# Side-chain swaps in a minibinder against integration host factor subunit beta

The target was integration host factor subunit beta from Alphaproteobacteria.

Target sequence: MIKSELVLRIAERNPHLYQRDVEILVNAILDTIADALARGDRVELRGFGAFSVKRREARRGRNPRTGEAVAVSEKAIPVFKTGKEMRQRLNAAGIGEGQAEEA

Starting binder sequence: SKEDLAPGSFIGQVLRLIKRLHKKFGLSYEQKETIVVLAAATLFTLFYMMMAEELPSEEDKRELEEITDLMMKRYIERMKRALKEFLKAEGQ

Predicted complex (target, then binder):
């Protein structure tokens, strides 16, 4: 969805690199992060925050009318939790008002 | 630096990626530093894009970008130091 925008922004900040090289490396980095999150690991940046997944457990539900088992699929939602230092900087800038708990 | 190598550490993840790529392609030190810079840029830019979408004003977006950029530059310095230590331990 936003991968091309991400690559473009990174390439603009690194004009000495070929855009194809930026694309390849960014994709490798994103795959590394995605693989860690898929394993259930957190991706922590000490002092800044952490990326993780919020999981809805897969379970066998029941149709309350018939009692039949119904599978409820697992979902993994990426989330970011800010660390103390980053939260303090955002709050000092007035950005964190009403949004500190979301990221 | 042992916290940097913890299983969930982003720095640790990047260093292991660099090791894998070096094994396959034979990276120079400069190329390894480039991967460090791009790794930080990727994660911090992604953070910015996720957070900025929720902000009400362009001034708030500018302030977020400035804060994020400052934190990214500090983090790149941490990662470069971790890279140097990692390569010493690997005999490179």
């Amino acid at each position: 969805m936003i991968k091309s925008e991400l690559v473009l922004r990174i390439a603009e900040r690194n004009p000495h690199l070929y855009q194809r090289d930026v694309e390849i490396l960014v994709n490798a980095i994103l795959d590394t992060i995605a693989d860690a999150l898929a394993r259930g690991d957190r991706v922590e940046l000490r002092g800044f925050g952490a990326f993780s997944v919020k999981r809805r457990e897969a379970r066998r539900g029941r149709n309350p009318r018939t009692g039949e088992a119904v599978a409820v699929s697992e979902k993994a939602i990426p989330v970011f939790k800010t660390g103390k230092e980053m939260r303090q900087r955002l709050n000092a800038a007035g950005i964190g008002e009403g949004q500190a708990e979301e990221a | 630096s042992k916290e940097d190598l913890a299983p969930g550490s982003f720095i640790g993840q990047v260093l292991r990626l660099i090791k894998r790529l070096h094994k396959k392609f034979g990276l120079s030190y400069e190329q390894k530093e480039t991967i460090v810079v791009l790794a930080a840029a990727t994660l911090f830019t992604l953070f910015y894009m996720m957070m900025a979408e929720e902000l009400p004003s362009e001034e708030d977006k500018r302030e977020l970008e400035e804060i994020t950029d400052l934190m990214m530059k500090r983090y790149i310095e941490r990662m470069k130091r971790a890279l140097k230590e990692f390569l010493k331990a690997e005999g490179q």

All structures and outcomes here were computed, so each verdict reflects a predicted interface score and not a measured affinity.

## 1. G8K/I67W

Binder G8, in a loop, made a backbone hydrogen bond with target E44, while I67 in the binder's third helix rested against target M86, R89 and L90. The variant was a poorer predicted binder than the starting design, which remained the running best.

The binder could not be placed reliably on the target, leaving no new contacts to interpret. Lysine may have restricted the loop, or tryptophan may have been too bulky, but neither swap was tested alone.

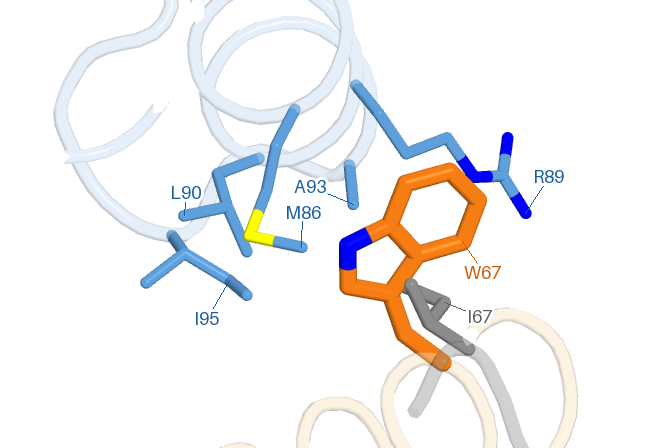
I67W, with the old side chain in gray, the new one in orange, and target M86, R89, L90, A93 and I95 in blue. In every panel, a dashed line is a polar contact in that particular model; a bond that most other predictions lack is treated as absent in the text.

## 2. F44L

In the binder's second helix, F44 lay against target L45 and F48. Leucine left predicted binding about the same and was not kept. It held on to target F48 but lost L45, suggesting that a smaller hydrophobic group sufficed here.

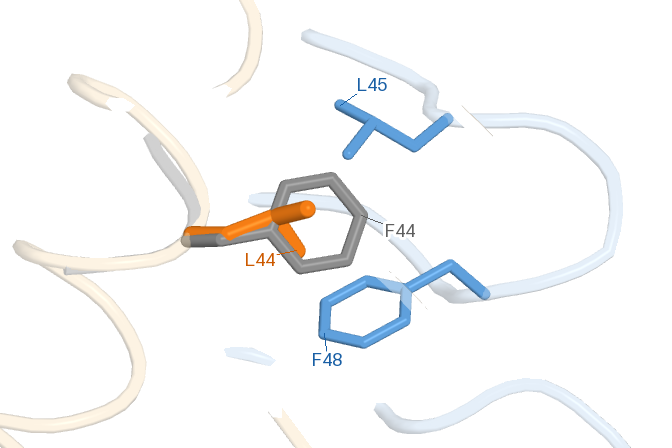
F44L beside target L45 and F48.

## 3. F47G/L70E

Binder F47, in the second helix, contacted target F48, F80 and M86, and binder L70, in the third, only grazed target R89. Together the swaps were predicted to improve binding by a large margin, and the variant became the running best.

Binder G47 made only faint contact with target F48, F51 and F80, while binder E70 formed a salt bridge with target R89. Binder M50 gained contacts with target F51, V79 and F80, although binder Y75 and R78 lost hydrogen bonds to the backbone of target R46. Removing the large ring may have let the helix settle against this aromatic patch, but this comparison could not divide the credit between the swaps.

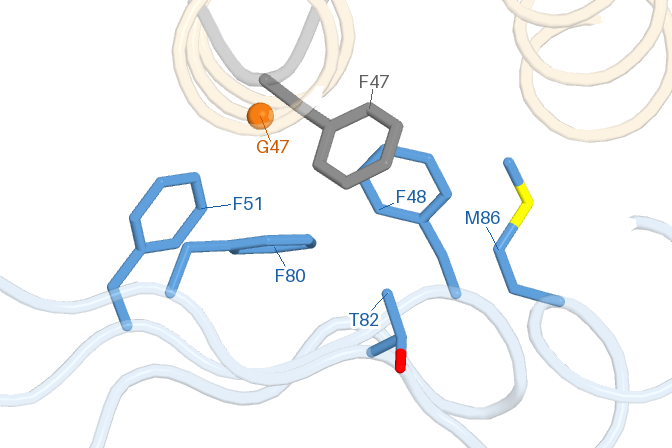
F47G among target F48, F51, F80, T82 and M86.

## 4. A41Q

The small A41 in the binder's second helix touched target I10. With glutamine there, the design was superior by the score and took over as the running best.

Q41 kept that contact, reached target R13 and hydrogen-bonded to target N14. A longer side chain with a polar tip probably suited this partly polar site, enough to outweigh a lost salt bridge between binder E65 and target R13.

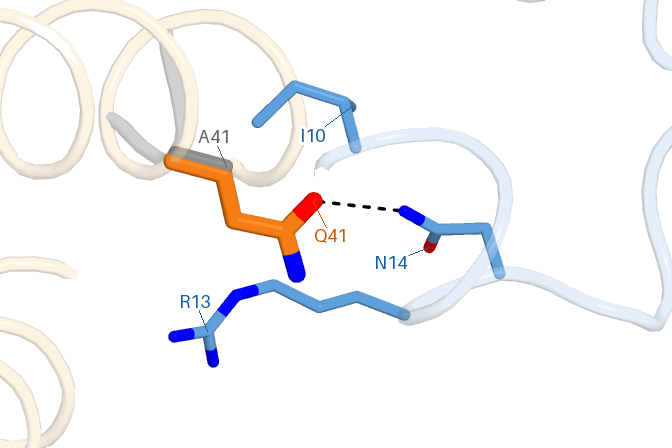
A41Q with target I10, R13 and N14.

## 5. D4E/F10Y

Binder D4, in a loop, brushed target R46. F10, in the binder's first helix, sat against target I33, V43 and L45 and shared a backbone hydrogen bond with target E44. Predicted binding hardly moved, so neither swap was carried forward.

Binder E4 found no stable partner, Y10 preserved the contacts of phenylalanine, and binder T42 picked up target I10. The added hydroxyl apparently offered little beyond the ring itself.

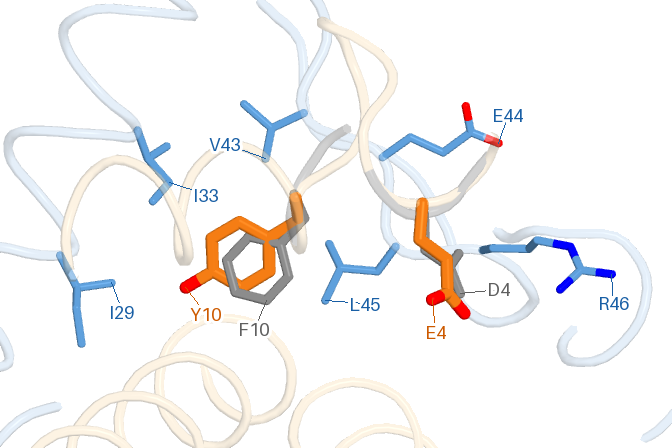
F10Y and D4E with target I29, I33, V43, E44, L45 and R46.

## 6. Q41L

This swap replaced the binder glutamine that touched target I10 and R13 and hydrogen-bonded to target N14. It was predicted to impair binding, and Q41 stayed.

Leucine contacted only target I10, as alanine had. Since both nonpolar residues fell behind glutamine, the amide's reach and hydrogen bond probably mattered more than bulk.

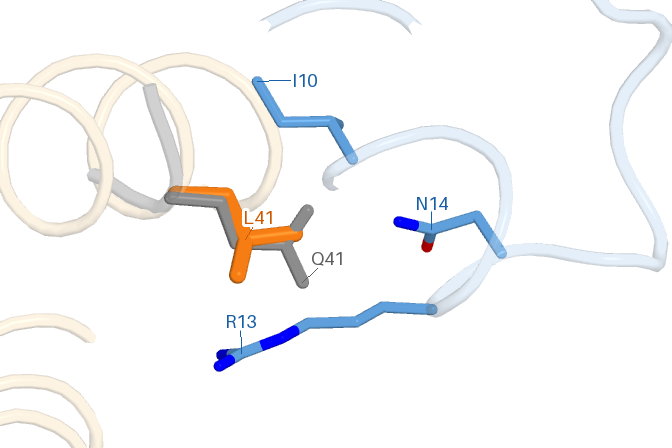
Q41L near target I10, R13 and N14.

## 7. E70V

Binder E70 formed a salt bridge with target R89. Valine gave a comparable predicted binder, and the running best kept its glutamate.

V70 scarcely reached the arginine, so the salt bridge appeared dispensable. That pointed toward F47G as the larger contributor in variant 3, although it was never tested alone.

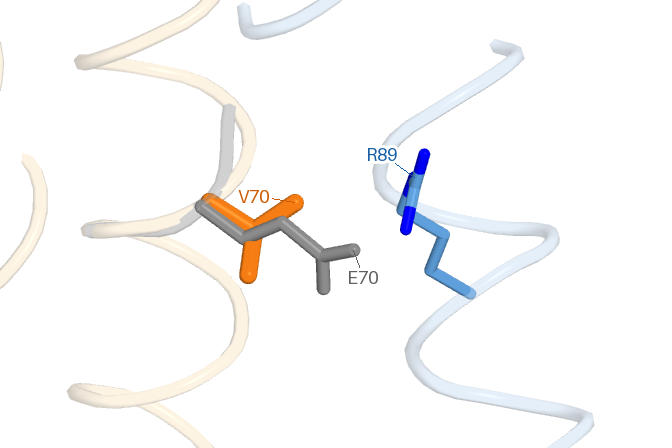
E70V opposite target R89.

## 8. T45Y

From the binder's second helix, T45 touched target L6, R9 and I10. The variant was level with the running best by the score and was set aside.

Tyrosine retained only target R9, while binder L46 gained target I2 and binder Y75 gained target R46. These gains may have offset the local losses.

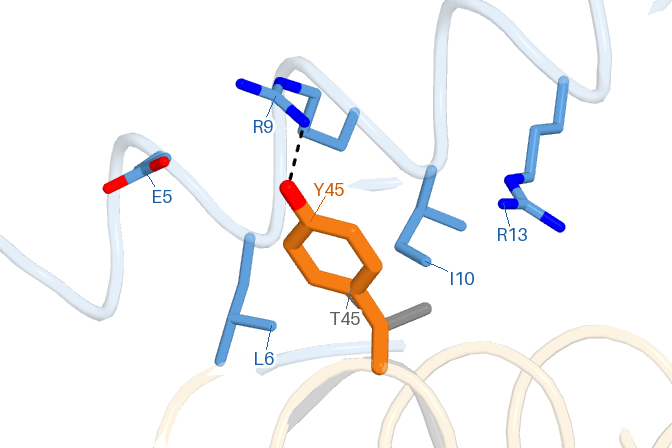
T45Y alongside target E5, L6, R9, I10 and R13.

## 9. F44K/G47I

Binder F44 leaned on target L45 and F48, and binder G47 lay just within reach of target F48, F51 and F80. The pair of swaps proved inferior by the score and was dropped.

Binder K44 still touched target F48 but brought a positive charge near target R13. Binder I47 pressed against target F48, F51 and F80, while binder M50, M51 and I67 lost target F80, F48 and M86, respectively. New contacts from binder G8 and Y75 did not compensate. Charge repulsion, renewed crowding at position 47, or both could have been responsible.

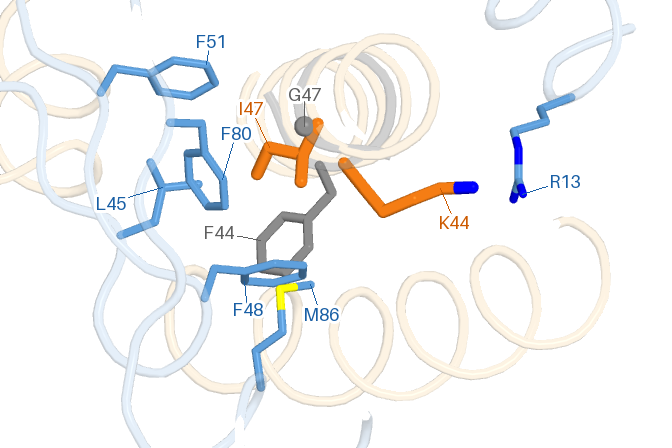
G47I and F44K with target R13, L45, F48, F51, F80 and M86.

## 10. M71K

M71, in the binder's third helix, nestled against target F48, E85 and M86. Lysine made a poorer predicted binder, so methionine remained.

K71 touched target G47 and F48, with its charge close to target R89. Farther away, binder E3 lost its salt bridge to target R46, and binder F10 and L17 lost hydrophobic contacts, though binder Q13 and L43 gained partners. A positive charge in a largely nonpolar site beside an arginine may have shifted the whole binder.

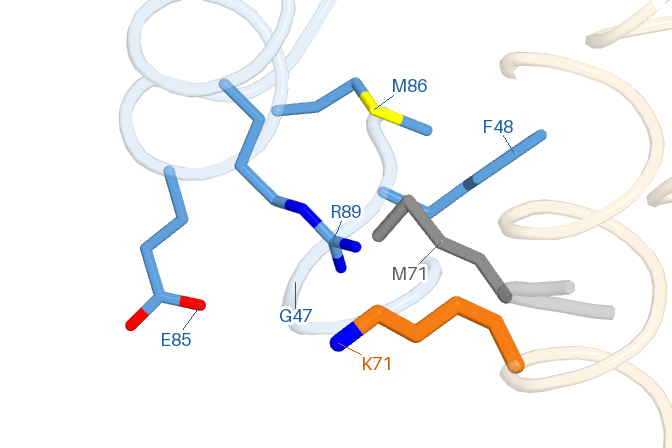
M71K among target G47, F48, E85, M86 and R89.

## 11. M72E

The neighboring binder residue, M72, made glancing contact with target R13. Glutamate had no clear effect on predicted binding and was not adopted.

E72 formed a salt bridge with target R13 as binder D69 lost its own, so the arginine seemed simply to have traded partners.

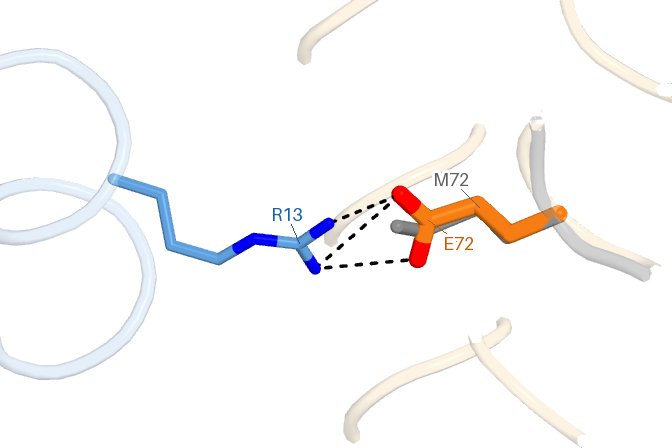
M72E next to target R13.

## 12. L43A

In the binder's second helix, L43 contacted target I33, L45 and F51. Trimming it to alanine was predicted to improve binding, giving a new running best.

A43 touched only target L45. However, binder G8 regained its backbone hydrogen bond with target E44, and target I29 now met binder F10 instead of binder L17. The smaller side chain plausibly let the loop and first helix sit more favorably.

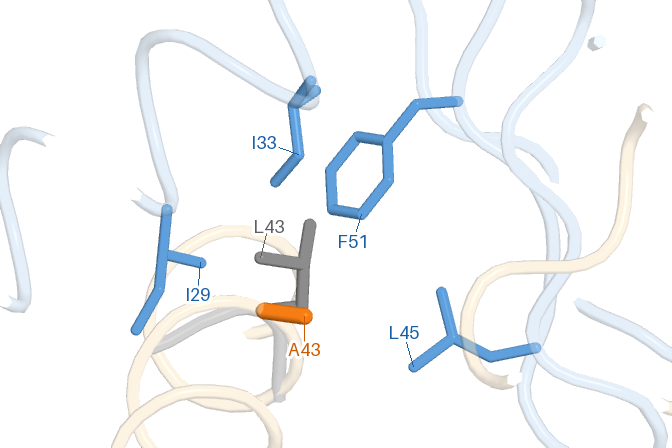
L43A with target I29, I33, L45 and F51.

## 13. L38I

Binder L38, also in the second helix, rested on target L17 and L25. The variant roughly tied with the running best by the score, and leucine was retained.

Isoleucine touched target I10, L25 and V26. Binder Q13 gained a hydrogen bond to the backbone of target R42, and binder M50 reached target P78. Either isomer apparently suited this hydrophobic surface.

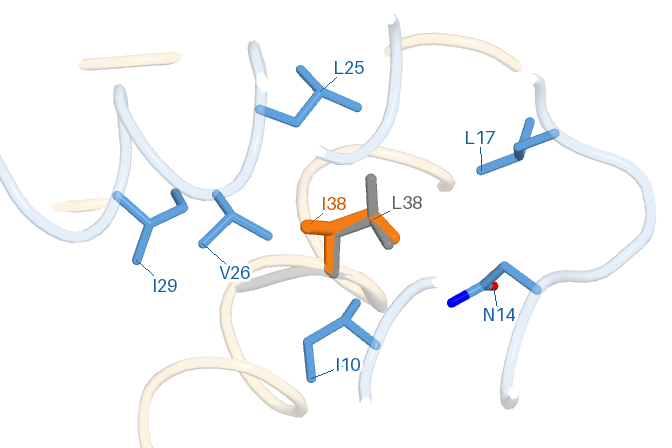
L38I near target I10, N14, L17, L25, V26 and I29.

## 14. F10W/R74K

Binder F10 now contacted target I29, I33, V43 and L45, alongside its backbone bond to target E44. R74, in the binder's third helix, paired with target E85 but lay near the like-charged target R89. Predicted binding was essentially unchanged, as was the running best.

Binder W10 kept the old contacts and added target T32, whereas binder K74 had no lasting partner. Binder D4, Q13 and T45 also gained interactions, so the contacts alone did not explain the tie.

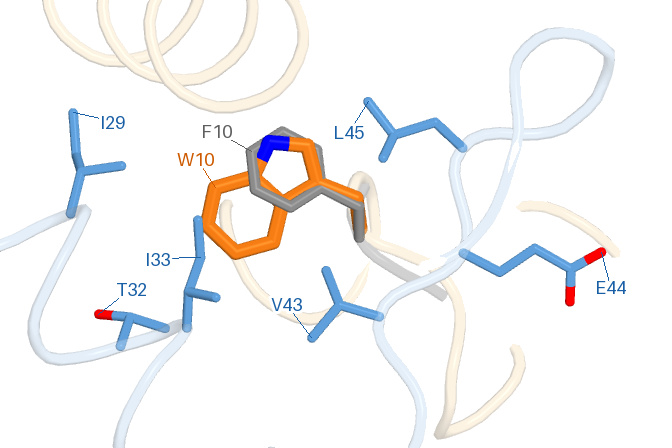
F10W against target I29, T32, I33, V43, E44 and L45.

## 15. Y75A

Y75, in the binder's third helix, touched target L45. Alanine yielded neither a better nor a poorer predicted binder and was not carried forward.

A75 had no steady contact, binder M71 lost target R89, and binder R78 lost a hydrogen bond to the backbone of target R46. These interactions probably contributed little.

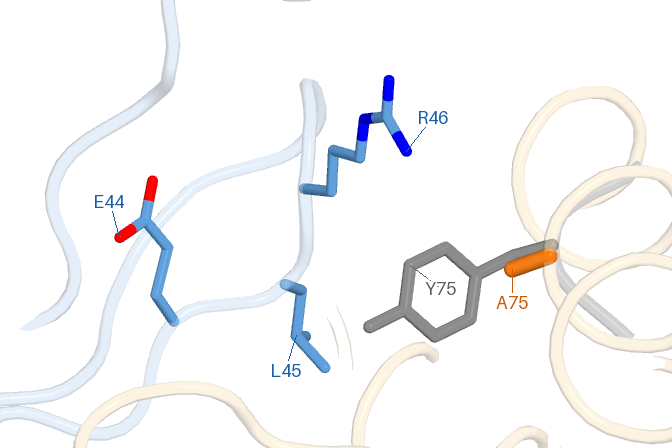
Y75A beside target E44, L45 and R46.

## 16. G47A/R74E

Binder G47 skimmed target F48, F51 and F80, while binder R74 formed a salt bridge with target E85 close to target R89. By the score the variant matched the running best, which stayed in place.

Binder A47 made fuller contact with those phenylalanines, and binder E74 paired with target R89. Binder T45 gained target I10, but binder A43 lost target L45 and binder E63 lost target A93 and I95. A methyl group seemed tolerable at position 47, and position 74 could apparently find a partner with either charge, though opposing effects might have cancelled.

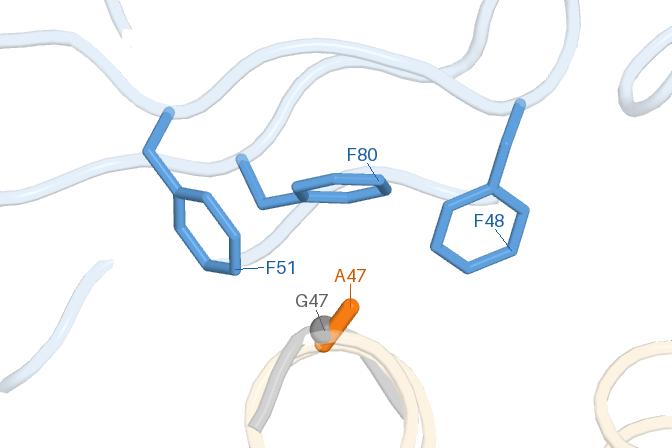
G47A facing target F48, F51 and F80.

## The overall best design

Variant 12, carrying A41Q/L43A/F47G/L70E, finished as the best design and was a far better predicted binder than the start. Its interface was modelled with confidence.

Final binder sequence: SKEDLAPGSFIGQVLRLIKRLHKKFGLSYEQKETIVVLAAQTAFTLGYMMMAEELPSEEDKRELEEITDEMMKRYIERMKRALKEFLKAEGQ

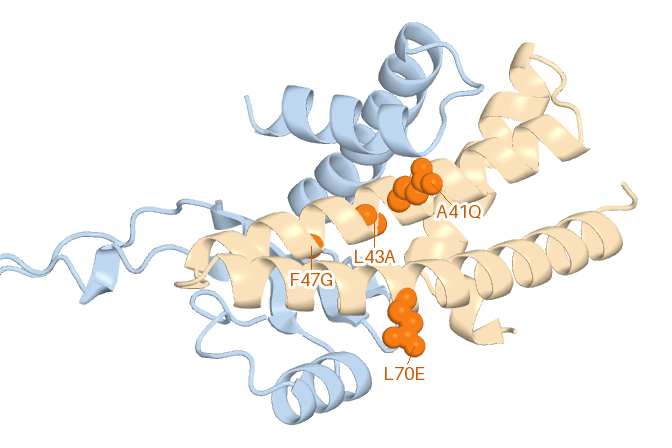
The whole final complex, with the target in pale blue, the binder in pale orange and the side chains that differ from the start as orange spheres.

## What this target wants from a binder

The predictions favored a mostly hydrophobic face centered on the binder's second helix. There, L38, T42, F44, M49, M50 and M51 covered nonpolar target residues, flanked by binder F10, I67 and M71. An aromatic ring suited binder position 10, and similar hydrophobic residues were interchangeable at 38 and 44.

Within that face, the predictions favored small side chains opposite target L45, F48, F51 and F80: alanine at binder position 43 and, on the evidence of paired swaps, glycine or alanine at 47. At binder position 41 they preferred glutamine, able to hydrogen-bond to target N14, over alanine or leucine. Salt bridges from binder positions 70, 72 and 74, and the ring at 75, appeared to matter little.

The predictions disfavored lysine at binder position 71, near target R89. They also disfavored F44K/G47I and G8K/I67W, which suggested, less certainly, avoiding positive charge near target R13, extra bulk at binder positions 47 and 67, and loss of the binder's loop glycine G8.